# Nanobody substitutions against a Streptomyces pentapeptide repeat protein

The target is a pentapeptide repeat-containing protein from an unclassified Streptomyces.

Target sequence: MPGADLYRAHLEAAVLDEADLTGASLVKAELDGASLRGARLDGADFGSVEMYDVDAREASLDAVDLRGADLSDASVAQTFMQVVLDDRTVVDGLTGTVFGPAVVVDAEGRRELSGADLESWLNSKGAKVRVLSS

Starting nanobody, numbered sequentially along the chain: QVQLVESGGGSAQPGGSLRLSCAVSGSGFFILSDGWFRQAPGKQRELVARIFSSDGSTNYADSVKGRFTISRDNGWNTVYLQSNSLKPEDSAVYYCNVIVVDEDTYRIYQYWGQGTQVTVSS

The predicted pose of the binder on its target:
Amino acid sequence: MPGADLYRAHLEAAVLDEADLTGASLVKAELDGASLRGARLDGADFGSVEMYDVDAREASLDAVDLRGADLSDASVAQTFMQVVLDDRTVVDGLTGTVFGPAVVVDAEGRRELSGADLESWLNSKGAKVRVLSS
Amino acid sequence: QVQLVESGGGSAQPGGSLRLSCAVSGSGFFILSDGWFRQAPGKQRELVARIFSSDGSTNYADSVKGRFTISRDNGWNTVYLQSNSLKPEDSAVYYCNVIVVDEDTYRIYQYWGQGTQVTVSS
């Protein structure tokens, strides 16, 4: 399913474990409660996606725009998250481990956050994550 | 636009060394990370090593820790992978990977090199 058009798709509680969604369009998709364990989502477009209570452990989300995404209560483990975030991105209850860095775009412009700085930013917004390094 | 030119692959004996290079060119973006992935026949592409522009920190696959070293030049235009103590299991096509953010739109992109073969004799 590389490059799939899933714009506004209804994928609540879907099982997408190990799926190849590289480069897919998931703009405004509803993924609440979905399982994405080990899924490949690199380069996918996640604008305004709803991902409440999603299991993304061992997924890969490199080069993903998460501005406006709702990741409330989502789970990650060793997940690559070189992403773009903004004030609209919701991470309350996000748990687990990720690799950064990330770019945060807000009223102060853009900032590249990594390691402890990224971890602090995410957790100040209600996440419970560690940002791994090598 | 971003362009990647890989070099340095080839053949080695077990215990030998190779140095891979990836030259990055283009404008209108800033680099978030540079790295190397590899893919052996019948296997998925896997991370080998990655270096981050923000603080120069690195990330290595467990299978290469202590043997491979990733580094960048001062301008962040060329990334190197020094691959020491090579094993037959390291044989694969090695791909340069660059993750960038557009300076104007803040859209994030990844780019891949064409790949360079590394072959370690058994």

All structures and binding effects described here come from computation, not measurement.

## 1. F52V and S54N

Together, F52V and S54N in the binder's CDR2 put predicted binding sharply up on the starting design. V52 still packs on target P101, with less bulk. N54 keeps the serine's contacts with target E112 and S114, and its longer amide side chain adds a hydrogen bond to the E112 backbone. Binder F30 also gains E112, and binder R50 hydrogen-bonds to target Q82. Either substitution could be responsible, and both enter the parent sequence, the running best on which later variants are built.

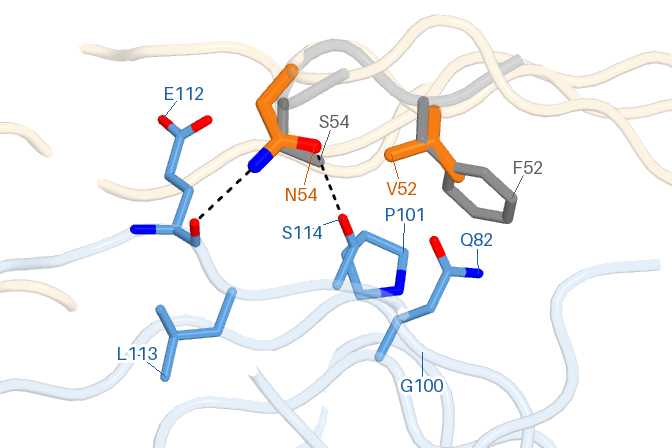
F52V and S54N near target P101, E112 and S114, with old side chains gray, new ones orange and target residues blue. These views use one predicted model apiece and draw its polar contacts as dashes; a bond that most other predictions lack is treated as absent in the text.

## 2. Y106I

Y106I in CDR3 is predicted to make little difference to binding. Isoleucine keeps the tyrosine's packing on target V105 and R110 and adds V84, but a backbone hydrogen bond to R67 disappears. The gain and loss may offset each other. Y106 stays.

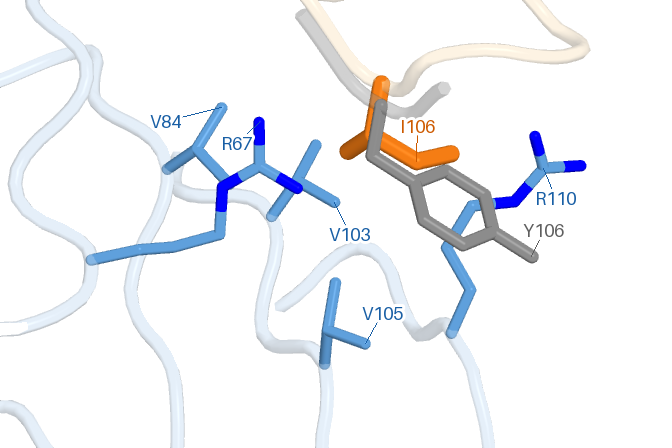
Y106I with target R67, V84, V105 and R110.

## 3. I108P

As a variant of the parent sequence, I108P is a stronger predicted binder. This CDR3 position still rests on target A63, V64, D65 and V84, though it gives up V83, and binder V101 now reaches V84. Proline restricts backbone motion, so it may hold the loop in a shape that suits this patch. P108 is carried forward.

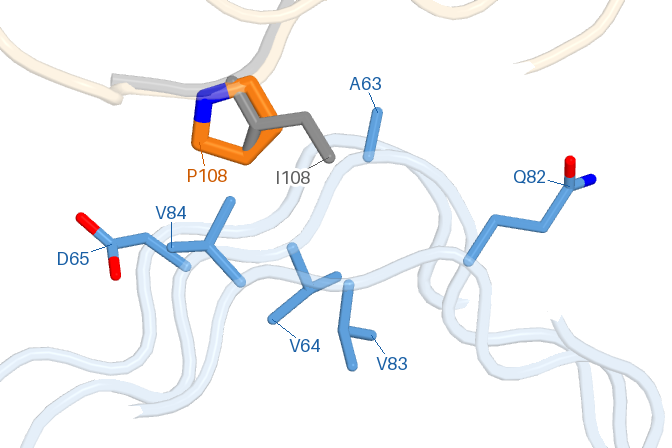
I108P with target A63, V64, D65, V83 and V84.

## 4. I99F

In the I99F variant, the binder's modelled hold on the target is weaker. The new CDR3 ring keeps target A63 and Q82 and extends to V83 and P101. However, binder L32 loses Q82 and P101, and binder V101 loses V84. The larger side chain appears to gain contact at its neighbours' expense, and I99 is retained.

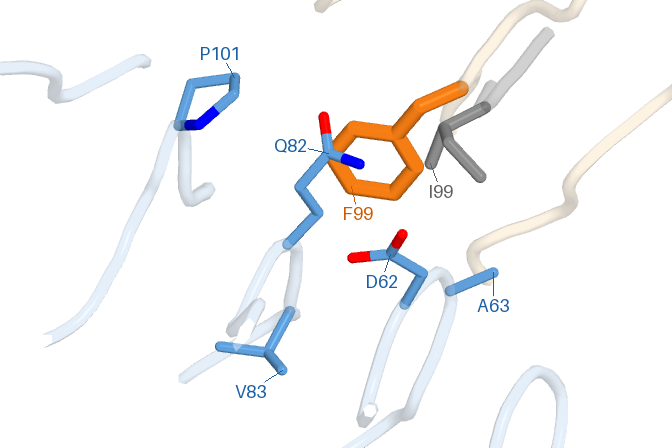
I99F with target A63, Q82, V83 and P101.

## 5. S33H and Y106T

With S33H in CDR1 and Y106T in CDR3, predicted binding is far below that of the parent sequence. H33 packs against target Q82 without the hydrogen bond that serine makes. T106 loses target V105, but touches R67 and R110 and hydrogen-bonds to the latter. Losing the Q82 bond is a plausible cost, although the pair does not separate the two effects. Neither is kept.

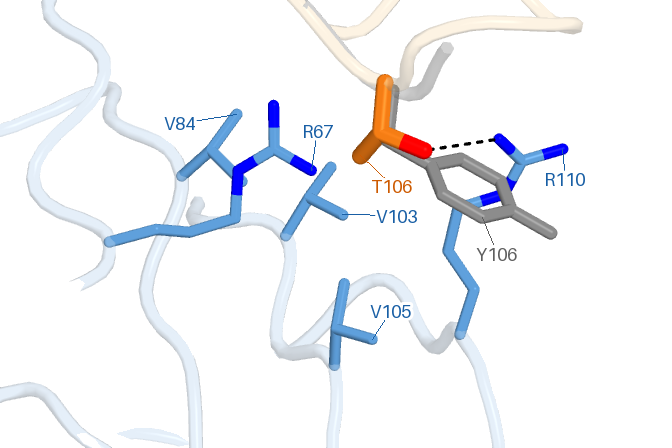
Y106T with target R67, V105 and R110.

## 6. S33N

S33N is expected to impair binding. Asparagine preserves the hydrogen bond to target Q82 and adds packing there, yet binder R50 loses its hydrogen bond to the target G100 backbone. A new salt bridge from binder R107 to target D45 does not compensate. Since histidine also appears in a poorer variant, position 33 may need to be small as well as polar. S33 stays.

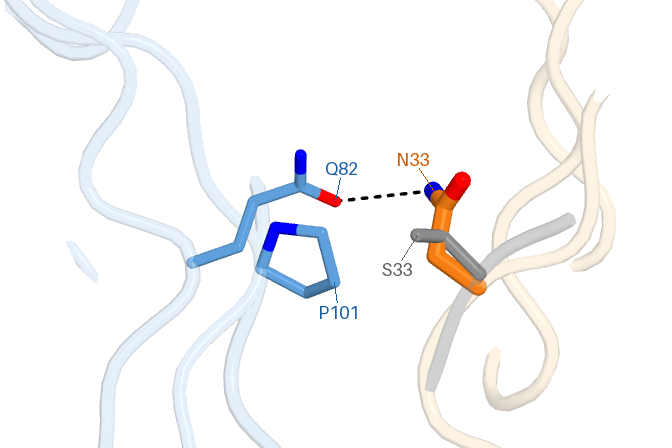
S33N with target Q82 and P101.

## 7. T58D and N59Q

The CDR2 variant carrying T58D and N59Q is predicted to bind about as well as the parent sequence. T58 has no consistent target contact in the parent, and aspartate only grazes target S134. Glutamine moves the packing of position 59 from S134 to target F99. These polar replacements offer no evident net gain and are not adopted.

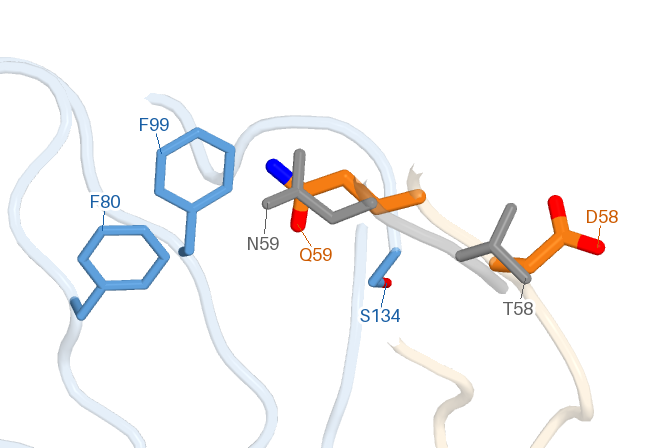
T58D and N59Q with target F80, F99 and S134.

## 8. V52F

In the V52F variant, which restores the original phenylalanine, the binder's predicted grip is weaker. The ring touches target Q82 as well as P101, but binder F30 loses E112, and the hydrogen bonds from binder R50 to target G100 and binder D55 to target S114 both go. R50 instead forms a salt bridge with target D62. Bulk here seems to disturb the surrounding contacts, which supports a contribution from V52 in the first variant. Valine stays.

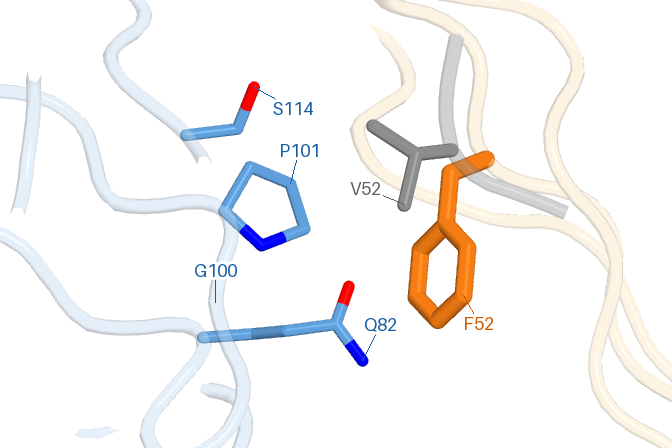
V52F with target Q82, G100, P101 and S114.

## 9. N59L

N59L on the binder raises predicted binding over the parent sequence. Asparagine at this CDR2 position touches target S134, whereas leucine packs on target F80 and F99. Binder R50 also gains packing on target Q82. A nonpolar side chain likely suits these aromatic rings because it can cover them without burying a polar group. L59 joins the parent sequence.

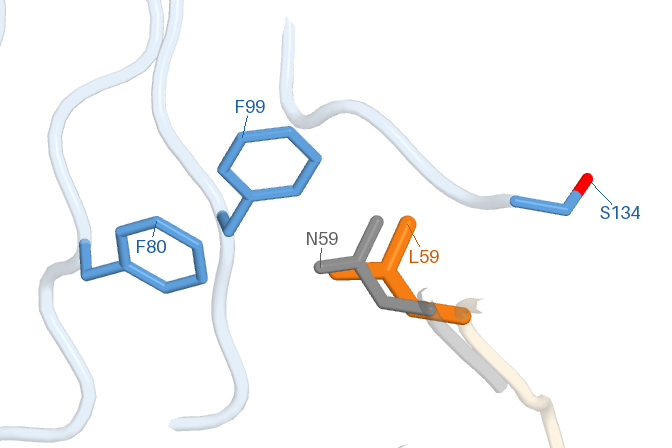
N59L with target F80, F99 and S134.

## 10. D55T

D55T is predicted to leave binding essentially unchanged. The CDR2 aspartate hydrogen-bonds to target S114, which threonine only brushes. That bond seems to contribute little, perhaps because water can satisfy the same groups. D55 is retained.

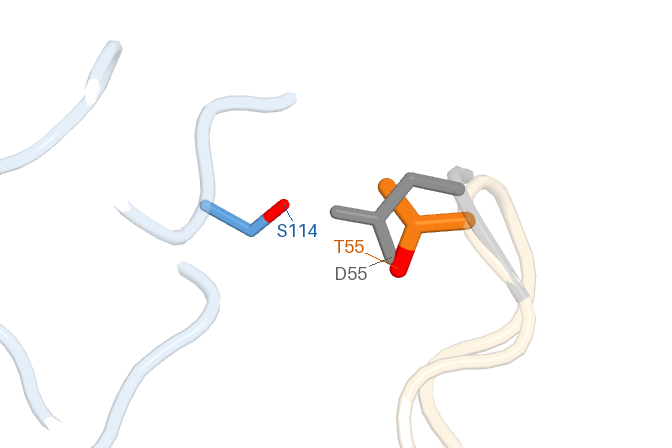
D55T beside target S114.

## 11. F30N

As a variant of the parent sequence, F30N is an about equally effective binder in the prediction. The CDR1 phenylalanine covers target V103, R110 and E112, while the smaller, polar asparagine keeps only R110. Binder L32 shifts from V103 to E112. The ring appears dispensable despite its broad contact, but with no gain, F30 stays.

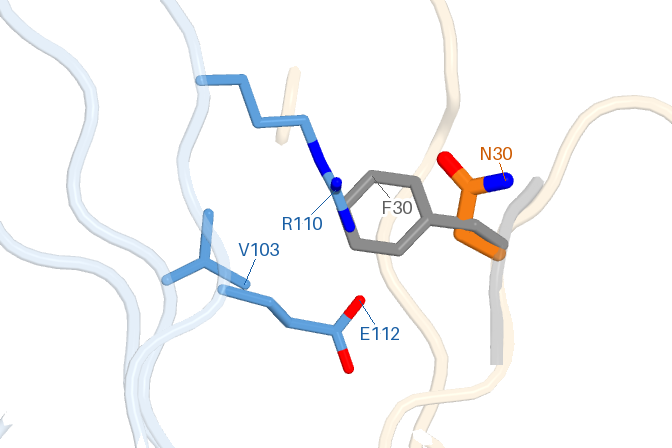
F30N with target V103, R110 and E112.

## 12. F30L

In the F30L variant, the binder's computed hold is about the same. Leucine keeps only target E112. Binder V101 picks up target V103, while binder L32 gains E112 and loses Q82 and P101. L32 also loses those contacts in the weaker I99F variant, so that loss alone does not explain either outcome. F30 again remains.

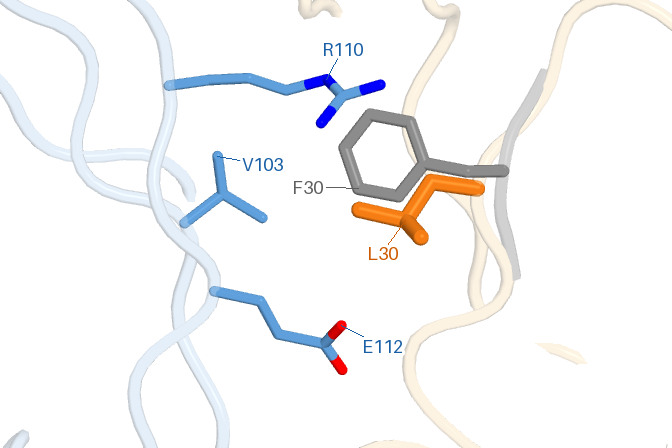
F30L with target V103, R110 and E112.

## 13. Y106H

Y106H leaves predicted binding level with the parent sequence. Histidine's smaller ring stays on target V105 but no longer packs on R110. Tyrosine, isoleucine and histidine all touch V105 and fare alike, suggesting that this CDR3 position accepts varied chemistry. The tyrosine is kept.

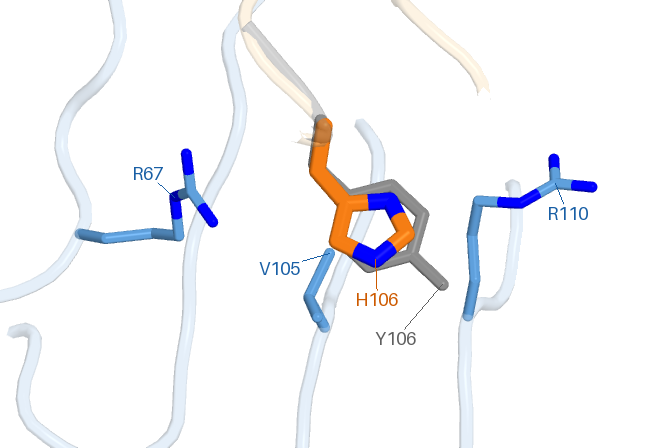
Y106H with target R67, V105 and R110.

## 14. P108M

P108M is predicted to weaken binding. Methionine keeps target A63 and V84, but leaves V64 and D65 for Q82, V83 and V103. Binder L32 loses Q82, and binder I99 loses A63. The long, flexible side chain probably competes with these neighbours while giving up proline's restraint on the loop. P108 stays.

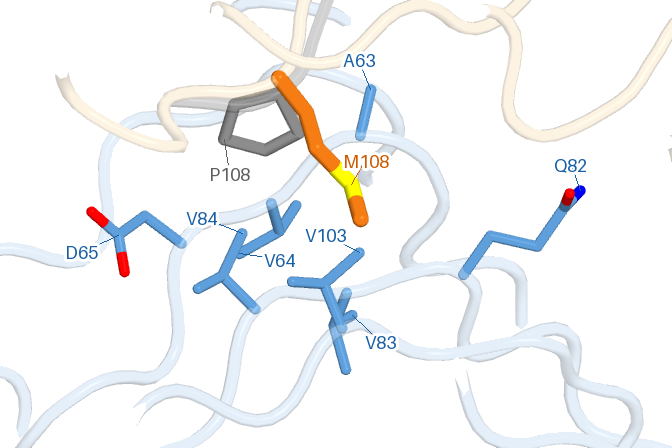
P108M with target A63, V64, D65, Q82, V83, V84 and V103.

## 15. P108N

Compared with the parent sequence, P108N is a much weaker predicted binder. The variant has no reliably modelled binding position, so its contacts cannot explain the drop. Asparagine removes both the rigidity and the nonpolar surface that proline presents to target A63, V64 and V84, and either loss could matter. The substitution is dropped.

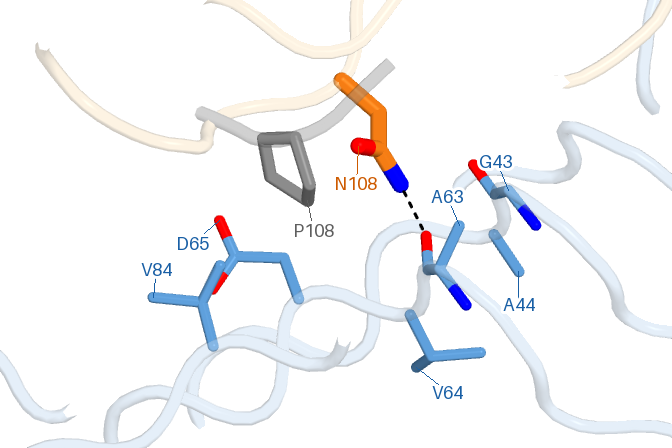
P108N near target A63, V64, D65 and V84.

## 16. L59M

In the L59M variant, the binder's expected hold is largely unchanged. Methionine keeps target F99 and trades F80 for S134. Nonpolar packing on F99 may therefore be enough, whereas the polar glutamine reached that ring without a gain in its paired variant. L59 is retained.

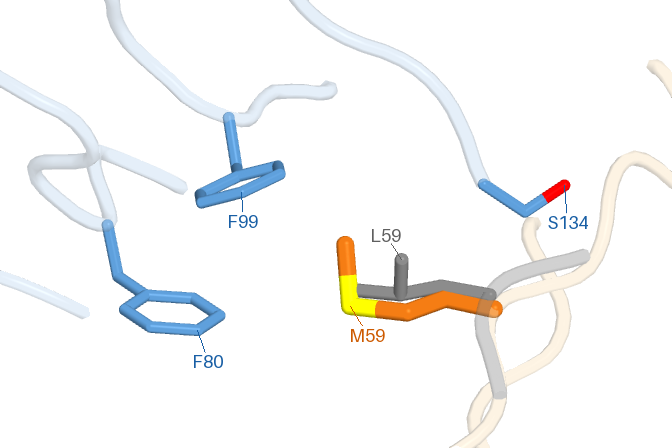
L59M with target F80, F99 and S134.

## 17. V52S and Q110I

V52S in CDR2 and Q110I in CDR3 together leave predicted binding flat. S52 still touches target P101, and I110 touches target A63 as the glutamine does. This fits the idea that small size matters more than polarity at position 52, although opposing effects could cancel. Neither is carried forward.

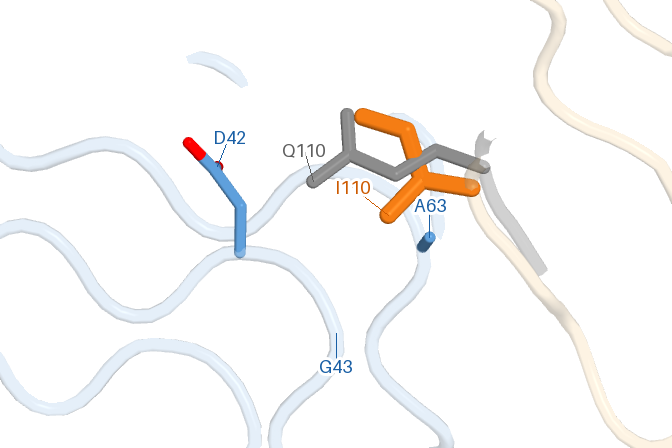
Q110I with target D42, G43 and A63.

## The best design and what the target favors

The best design comes from variant 9 and carries F52V, S54N, N59L and I108P. It is predicted to bind far better than the starting nanobody, with a confidently modelled interface.

Final sequence: QVQLVESGGGSAQPGGSLRLSCAVSGSGFFILSDGWFRQAPGKQRELVARIVSNDGSTLYADSVKGRFTISRDNGWNTVYLQSNSLKPEDSAVYYCNVIVVDEDTYRPYQYWGQGTQVTVSS

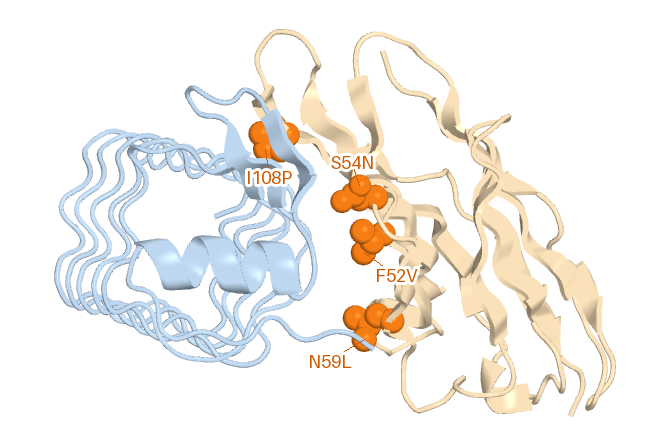
The whole final complex, with the target pale blue, the binder pale orange and side chains that differ from the start as orange spheres.

The predictions favor compact side chains around target A63, Q82 and P101. Binder position 108 does best with proline, lying on target A63, V64, D65 and V84. Position 33 favors a small hydrogen-bonding partner for Q82, position 52 a small residue such as valine against P101, and position 99 isoleucine over phenylalanine. Toward target F80 and F99, position 59 favors a nonpolar side chain, leucine or methionine.

Binder N54 supplies a hydrogen bond to the target E112 backbone, though its own benefit is never isolated. Binder L32, L47, R50 and T105 also contact the target but are never varied. Positions 30, 55 and 106 tolerate the single substitutions tried, with no predicted gain.

The changes to avoid are phenylalanine at binder positions 52 or 99, a larger residue at 33, and methionine or especially asparagine at 108. Extra contact from a bigger side chain tends to bring weaker predicted binding here when it comes at the cost of neighbouring interactions.